The target was Cysteine-rich repeat secretory protein 55 (Gnk2-homologous domain) from Arabidopsis thaliana.

Target sequence: TGAGLIYFNVANVTEIDPKKFDNELGALFDKIRSEAVLPKNKGLGKGKTKLTPFVTLNGLVQCTRDLSELDCAQCFATAVGSFMTTCHNKKGCRVLYSSCYVRYEFYPF

Starting nanobody, numbered sequentially along the chain: QVQLQESGGGLVQAGGSLRLSCAVSGITASDAIVYWYRQAPGKQRELVAIIYLDDYPIYADSAKGRFTISRDNTKNTVYLQMDNLKPEDTAVYYCNANVELSNYWGQGTQVTVSS

A model of the two together, with the target as the first chain:
């Protein structure tokens, strides 16, 4: 796309069903971006969820501090959309916009 | 199947009020981040309000102080209460839900504010 920079792990998810992965990834990012927009969290949301007893999905969303609440919310919504397109079924993805950053990995970061 | 249906639009005089409803089926509305957008003729669709999972609301500058987004879990419905309406609020209003990285849109409801 022309909207930002996307870096992804070329390895495909094999540890769980792809649809279950999509659901878990989506739920994690719904939660952490809801947290990030609260004023006390200053545009930062972090979290993790276990995909299996041995595999943990780690996620982060972050806006620049000068971005309005509305612009931050829009940036997050757009950026996480790449998880279902360019990054679909990958074991990691980083989406870098000028005003926000979203990332997931199968390892802590 | 997730479906969103807007209602509550219509013609109103400037200074009046309308309450838009976004009825949600196929999912629990409290599990979704719900957006209200609007699109006036010849203009790009613009975000008006958001309600997050913990009911935290965000508003566009044009809506602050006049519009209120809320959720009624007993009716599985998200509302946009619009007060002190102005002619520039005339647009088709759409609700949108993001659920686990999927986007769902309603059909839109027309709001027309006469001077």
């Amino acid at each position: 796309t022309g909207a930002g920079l996307i870096y992804f792990n070329v390895a495909n998810v094999t540890e769980i069903d792809p649809k279950k992965f999509d659901n878990e990834l989506g739920a994690l990012f719904d939660k952490i971006r809801s947290e990030a927009v609260l004023p006390k969290n200053k545009g930062l949301g972090k979290g993790k969820t276990k995909l299996t007893p041995f595999v943990t999905l780690n996620g982060l969303v972050q806006c620049t501090r000068d971005l309005s609440e509305l612009d931050c919310a829009q940036c997050f919504a757009t950026a996480v959309g790449s998880f279902m397109t360019t990054c679909h079924n990958k074991k990691g993805c980083r989406v870098l916009y000028s005003s926000c950053y979203v990332r997931y990995e199968f390892y802590p970061f | 199947q997730v479906q969103l249906q807007e209602s509550g639009g219509g013609l109103v005089q400037a200074g009046g009020s309308l309450r838009l409803s976004c009825a949600v089926s196929g999912i629990t509305a409290s599990d979704a981040i719900v957006y209200w957008y609007r699109q006036a003729p010849g203009k790009q669709r613009e975000l008006v309000a958001i309600i997050y999972l913990d009911d935290y609301p965000i508003y566009a500058d044009s809506a602050k102080g006049r519009f209120t987004i809320s959720r009624d879990n007993t009716k599985n419905t998200v509302y946009l209460q619009m007060d002190n309406l102005k002619p520039e609020d005339t647009a088709v209003y759409y609700c949108n839900a993001n659920v686990e990285l999927s986007n769902y849109w309603g059909q839109g409801t027309q709001v027309t504010v006469s001077s």

All structures and effects here were computed rather than measured, with each outcome coming from a comparison of predicted interfaces.

The first variant, Y56→Q in the nanobody's CDR2, was predicted to bind much more weakly than the starting design. The tyrosine had rested against target V37, L38 and P39 while hydrogen bonding to E69. With glutamine, the complex could not be placed reliably. Glutamine can also donate a hydrogen bond, so the more likely loss was the broad ring that covered those nonpolar residues.

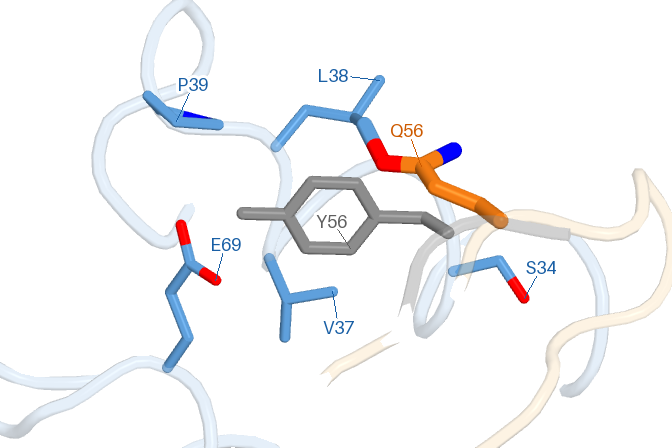
Y56→Q beside target V37, L38, P39 and E69, with the old side chain in gray, the new one in orange and the target's residues in blue. Each close-up shows one of several predicted models, with close polar atoms joined by dashes; only those that persist from model to model count as bonds in the text.

I33→R, in CDR1, brought a large decrease in predicted affinity. The binder's isoleucine had lain against target D30 and R33, and the variant had no dependable binding pose. An arginine might have paired with the aspartate, but it also brought a long, positive side chain toward the target's own arginine. The starting design remained the current lead.

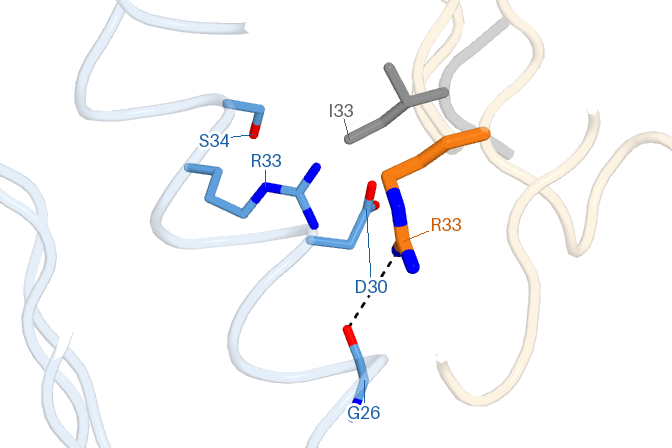
I33→R with target D30 and R33.

With L101→F in CDR3, predicted affinity increased sharply. The phenylalanine touched the same target residues as the leucine: L25, G26, V80, F83 and M84. These form a hydrophobic patch across helices, where the glycine's lack of a side chain leaves room, and the larger, flat ring probably filled that space better. Binder L53 also gained a backbone hydrogen bond to target S34. This variant became the current lead.

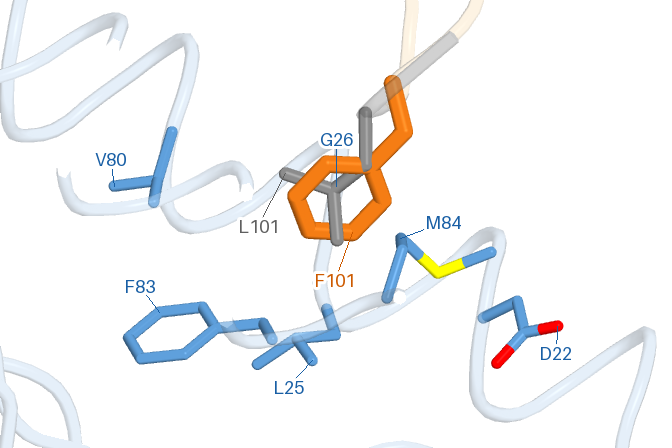
L101→F among target L25, G26, V80, F83 and M84.

Adding N98→Q, also in CDR3, was expected to help. Both amides hydrogen bonded to target R33, so the contacts offered no clear explanation. Glutamine's extra methylene may have let it reach the arginine more comfortably. The edit was kept, and the current lead now carried Q98 and F101.

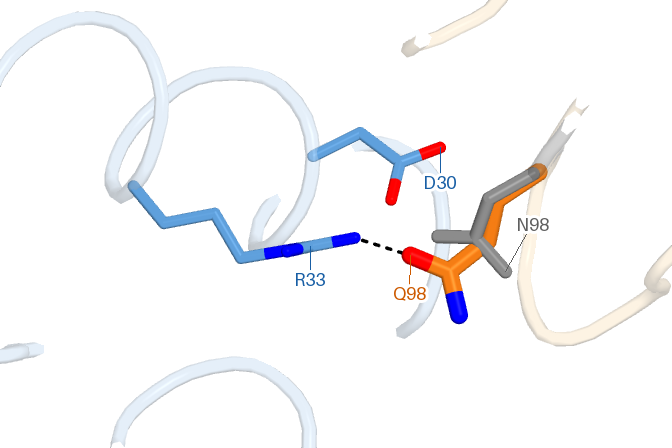
N98→Q near target D30 and R33.

The I33→L variant was predicted to bind more weakly than that lead. Leucine stayed against target D30 but lost the contact that isoleucine had made with R33. The two side chains have the same size and similar hydrophobicity, which suggested that shape mattered, with isoleucine's branch near the backbone better placed to touch the arginine.

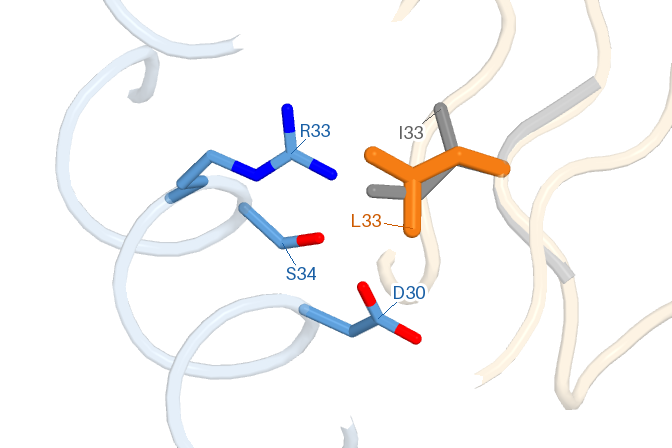
I33→L next to target D30, R33 and S34.

Y56→I lowered predicted affinity. In the current lead, the tyrosine spanned target V37, L38, P39 and E69 and hydrogen bonded to the glutamate, whereas isoleucine reached only L38. Since neither a polar amide nor a compact hydrophobe had replaced it well, the position seemed to benefit from the combination of a wide ring and a hydroxyl at its tip.

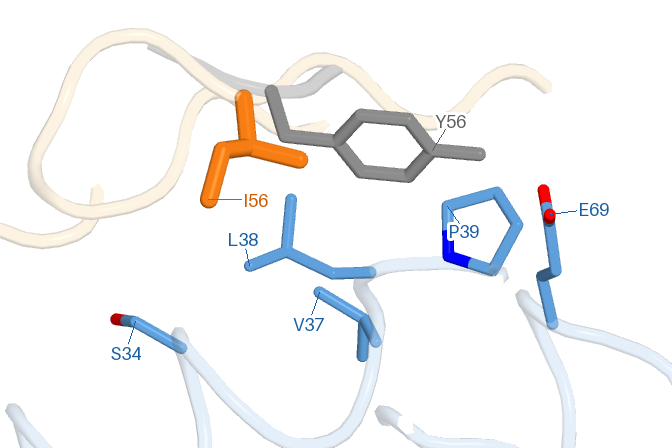
Y56→I alongside target V37, L38, P39 and E69.

Y35→E, in CDR1, left predicted affinity about the same. The tyrosine's hydrogen bond to target R33 disappeared, and the glutamate made no persistent contact with the target. A salt bridge to the arginine was chemically plausible, but the shorter side chain may not have reached it. The original hydrogen bond apparently contributed little, and the current lead kept Y35.

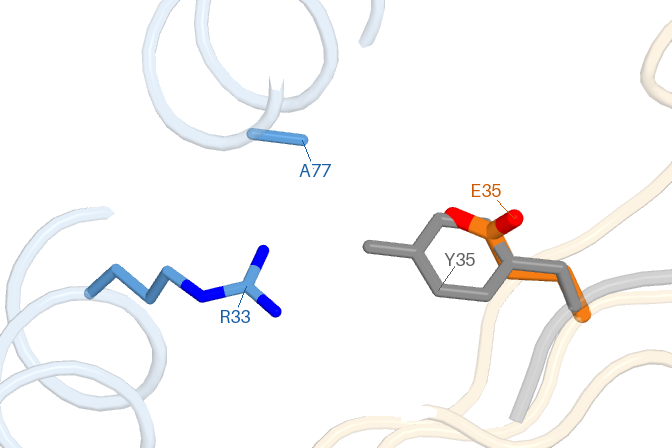
Y35→E with target R33 and A77.

F101→Y was expected to hurt badly. The new ring still touched target L25, G26, V80, F83 and M84, so the list of neighbors did not account for the drop. The only chemical difference was a hydroxyl, which plausibly crowded the hydrophobic patch or was buried without a hydrogen bonding partner. Either would be costly at a closely fitting site.

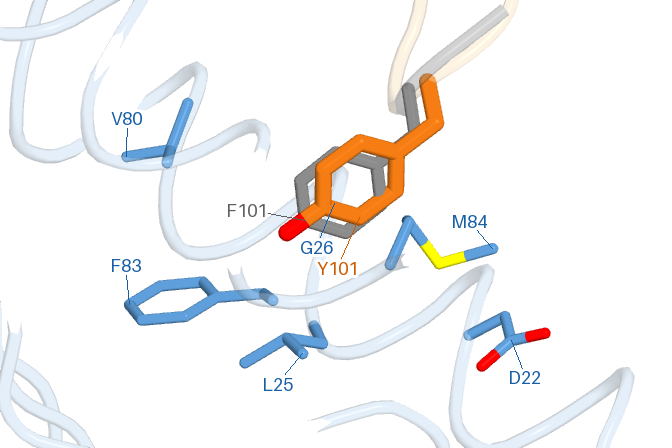
F101→Y among target L25, G26, V80, F83 and M84.

Predicted affinity fell steeply with I58→F in CDR2. The isoleucine had nestled against target V37, E69 and L70, while the phenylalanine variant yielded no trustworthy pose. Its rigid ring may simply have been too large for the space between those helical residues. The enlargement that had suited binder position 101 did not transfer to this site.

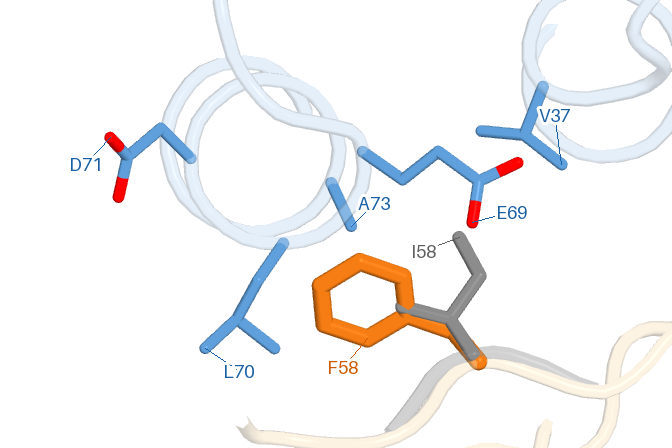
I58→F, overlaid on the current lead's pose, with target V37, E69 and L70.

Another CDR2 edit, L53→V, gave a variant predicted to bind far more weakly. Leucine had pressed against target D30 and S34, with its backbone hydrogen bonded to the serine. Valine only grazed those residues. Being a carbon shorter, it probably could not reach the helix surface as well, and its branch near the backbone may have disturbed the loop's placement.

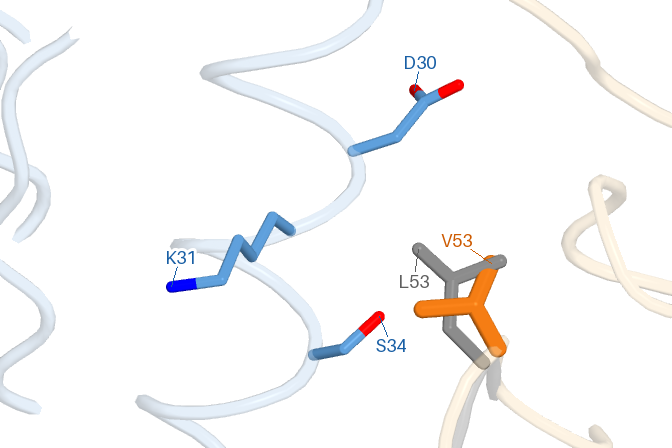
L53→V facing target D30, K31 and S34.

I33→E caused a large drop in predicted affinity. In place of the isoleucine's contacts with target D30 and R33, there was no reliably modelled complex. Glutamate could have attracted the arginine, but it would also have faced the aspartate. Both charges had now fared poorly here, suggesting that this mixed-charge surface was better met by a neutral side chain lying across it.

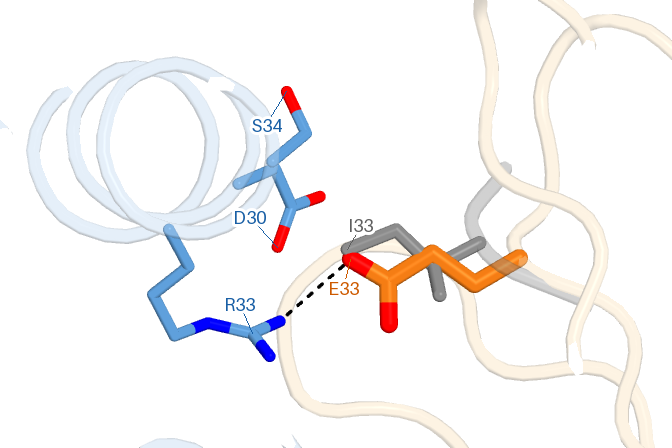
I33→E next to target D30, R33 and S34.

L53→Y was expected to hurt. Tyrosine kept contact with target D30 and S34 and formed a hydrogen bond to D30, but the backbone bond to S34 was gone. Elsewhere, binder I50 came against target L70, while binder I33 lost touch with target R33. The bulkier ring seemed to rearrange the surrounding fit at a cost that the new contacts did not repay.

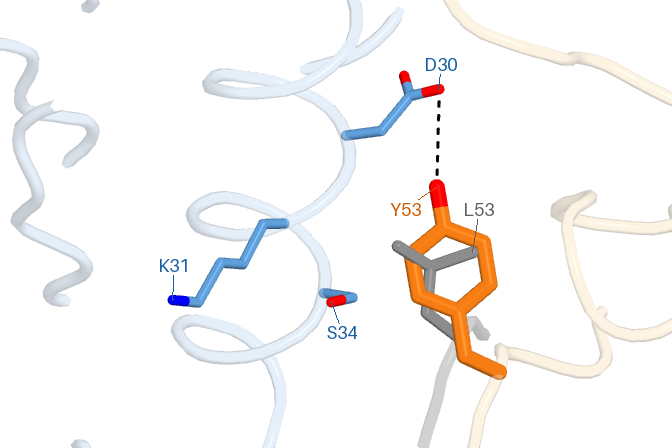
L53→Y facing target D30, K31 and S34.

With F101→M, predicted affinity decreased. Methionine still met target G26, V80, F83 and M84 but no longer touched L25, and binder L53 lost its backbone hydrogen bond to target S34. That bond had first appeared along with F101. A slim, flexible side chain probably filled the patch less completely than the ring and held the rest of the nanobody less firmly in position.

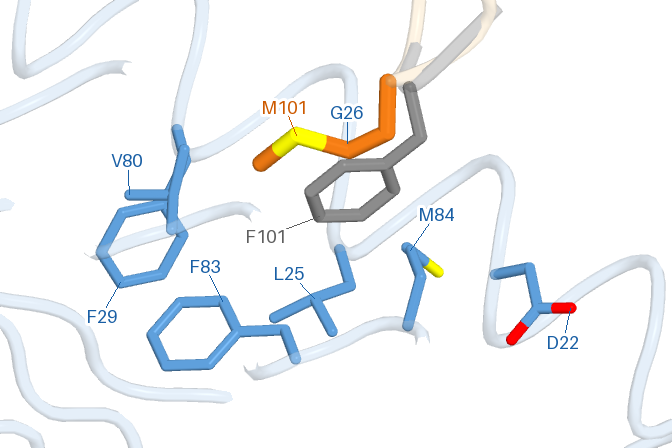
F101→M among target L25, G26, V80, F83 and M84.

The CDR2 variant Y52→D was predicted to bind much more weakly. Tyrosine had covered target S34 and V37, whereas aspartate touched only S34. The nanobody also shifted on the target, and binder I33 lost its contact with target R33. A charged carboxylate is a poor neighbor for valine and is costly to strip of water, which may explain the movement.

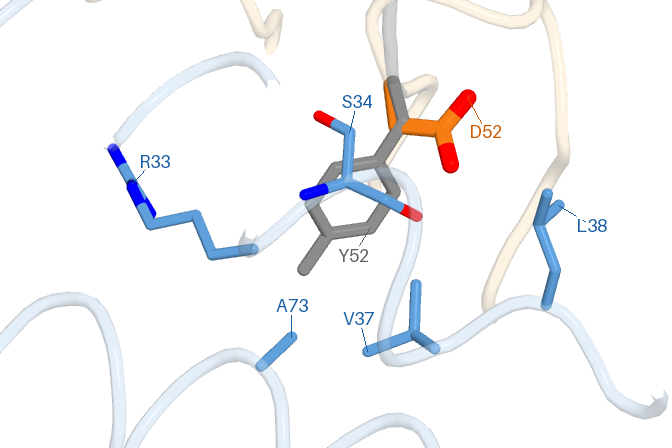
Y52→D near target R33, S34 and V37.

D54→G, further along CDR2, made no appreciable difference to predicted affinity. The aspartate had touched target L38, and glycine made no lasting contact. Binder Y56 also stopped packing against target E69. Those losses appeared to be cheap, or were offset by something the contacts did not show. D54 stayed in the current lead.

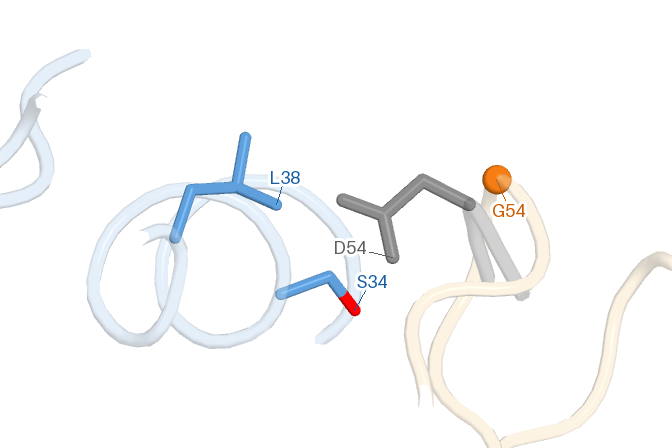
D54→G with target S34 and L38.

Y52→R was expected to hurt severely. The tyrosine's fit against target S34 and V37 gave way to a complex with no well-defined pose. Arginine would have put a long, charged side chain by the nonpolar V37 and near the target's R33. Together with the aspartate result, this suggested that the site tolerated charge of either sign poorly.

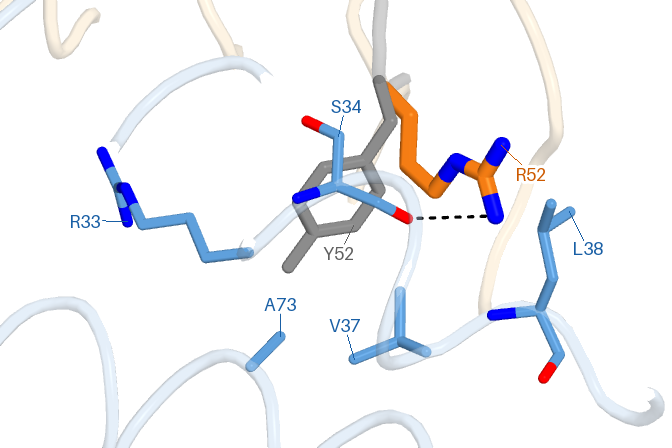
Y52→R near target R33, S34 and V37.

Y52→V increased predicted affinity. Valine maintained contact with target S34 and V37 despite being much smaller than tyrosine. Binder I50 gained a contact with target L70, while binder Y56 gave up its contact with V37. A compact, nonpolar side chain may have let CDR2 settle more comfortably without introducing a charge. V52 joined Q98 and F101 in the current lead.

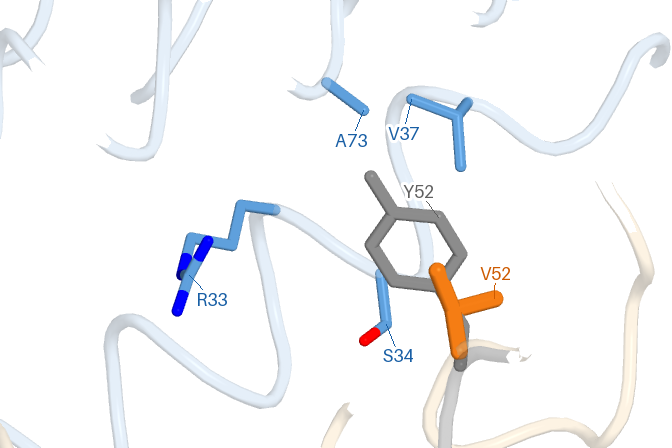
Y52→V near target R33, S34 and V37.

The reversion Q98→N left predicted affinity essentially unchanged. Asparagine hydrogen bonded to target R33 just as glutamine had. The earlier advantage of glutamine therefore did not recur with V52 present, so it may have depended on the surrounding design or been less robust than it first looked. Q98 was retained.

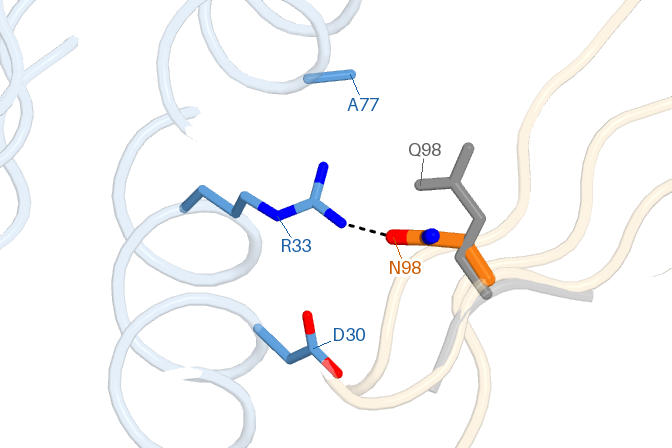
Q98→N near target D30, R33 and A77.

The best design overall carried Y52→V/N98→Q/L101→F. It was predicted to bind much more tightly than the starting nanobody, and its interface was modelled with confidence.

Final sequence: QVQLQESGGGLVQAGGSLRLSCAVSGITASDAIVYWYRQAPGKQRELVAIIVLDDYPIYADSAKGRFTISRDNTKNTVYLQMDNLKPEDTAVYYCNAQVEFSNYWGQGTQVTVSS

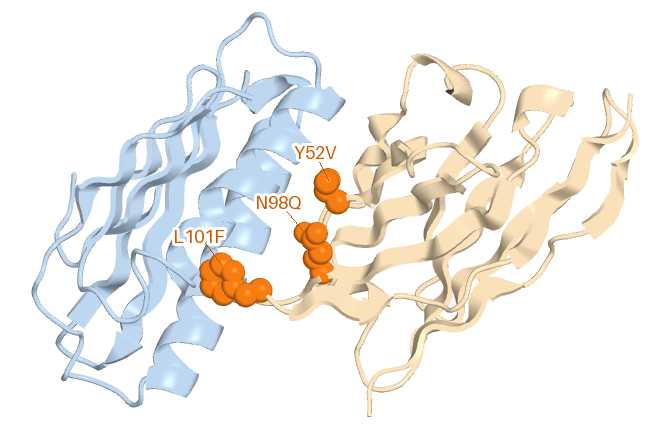
The whole final complex, with the target in pale blue, the binder in pale orange and the side chains that differ from the start as orange spheres.

For this target, the predictions favored closely fitted, uncharged side chains at the main contact sites. The largest gain came from phenylalanine at binder position 101, in the patch formed by target L25, G26, V80, F83 and M84. Leucine and methionine served less well there, and tyrosine's hydroxyl was strongly disfavored.

Along the target helix running from D30 to V37, the preferred binder residues were isoleucine at 33, a small nonpolar valine at 52 and leucine at 53, whose backbone bonded to target S34. Binder position 56 favored tyrosine, touching target L38 and P39 and bonding to E69, while position 58 favored isoleucine against target V37, E69 and L70. Either amide at binder position 98 could bond to target R33. Binder L47 and E100 also contacted the target but were never varied, and positions 35 and 54 each tolerated the one replacement tried.

The predictions argued against charges at binder positions 33 and 52, a shorter or bulkier side chain at 53, losing the tyrosine at 56, and phenylalanine at 58. Although the target presented several charged residues, none of the edits that introduced a charge improved predicted binding.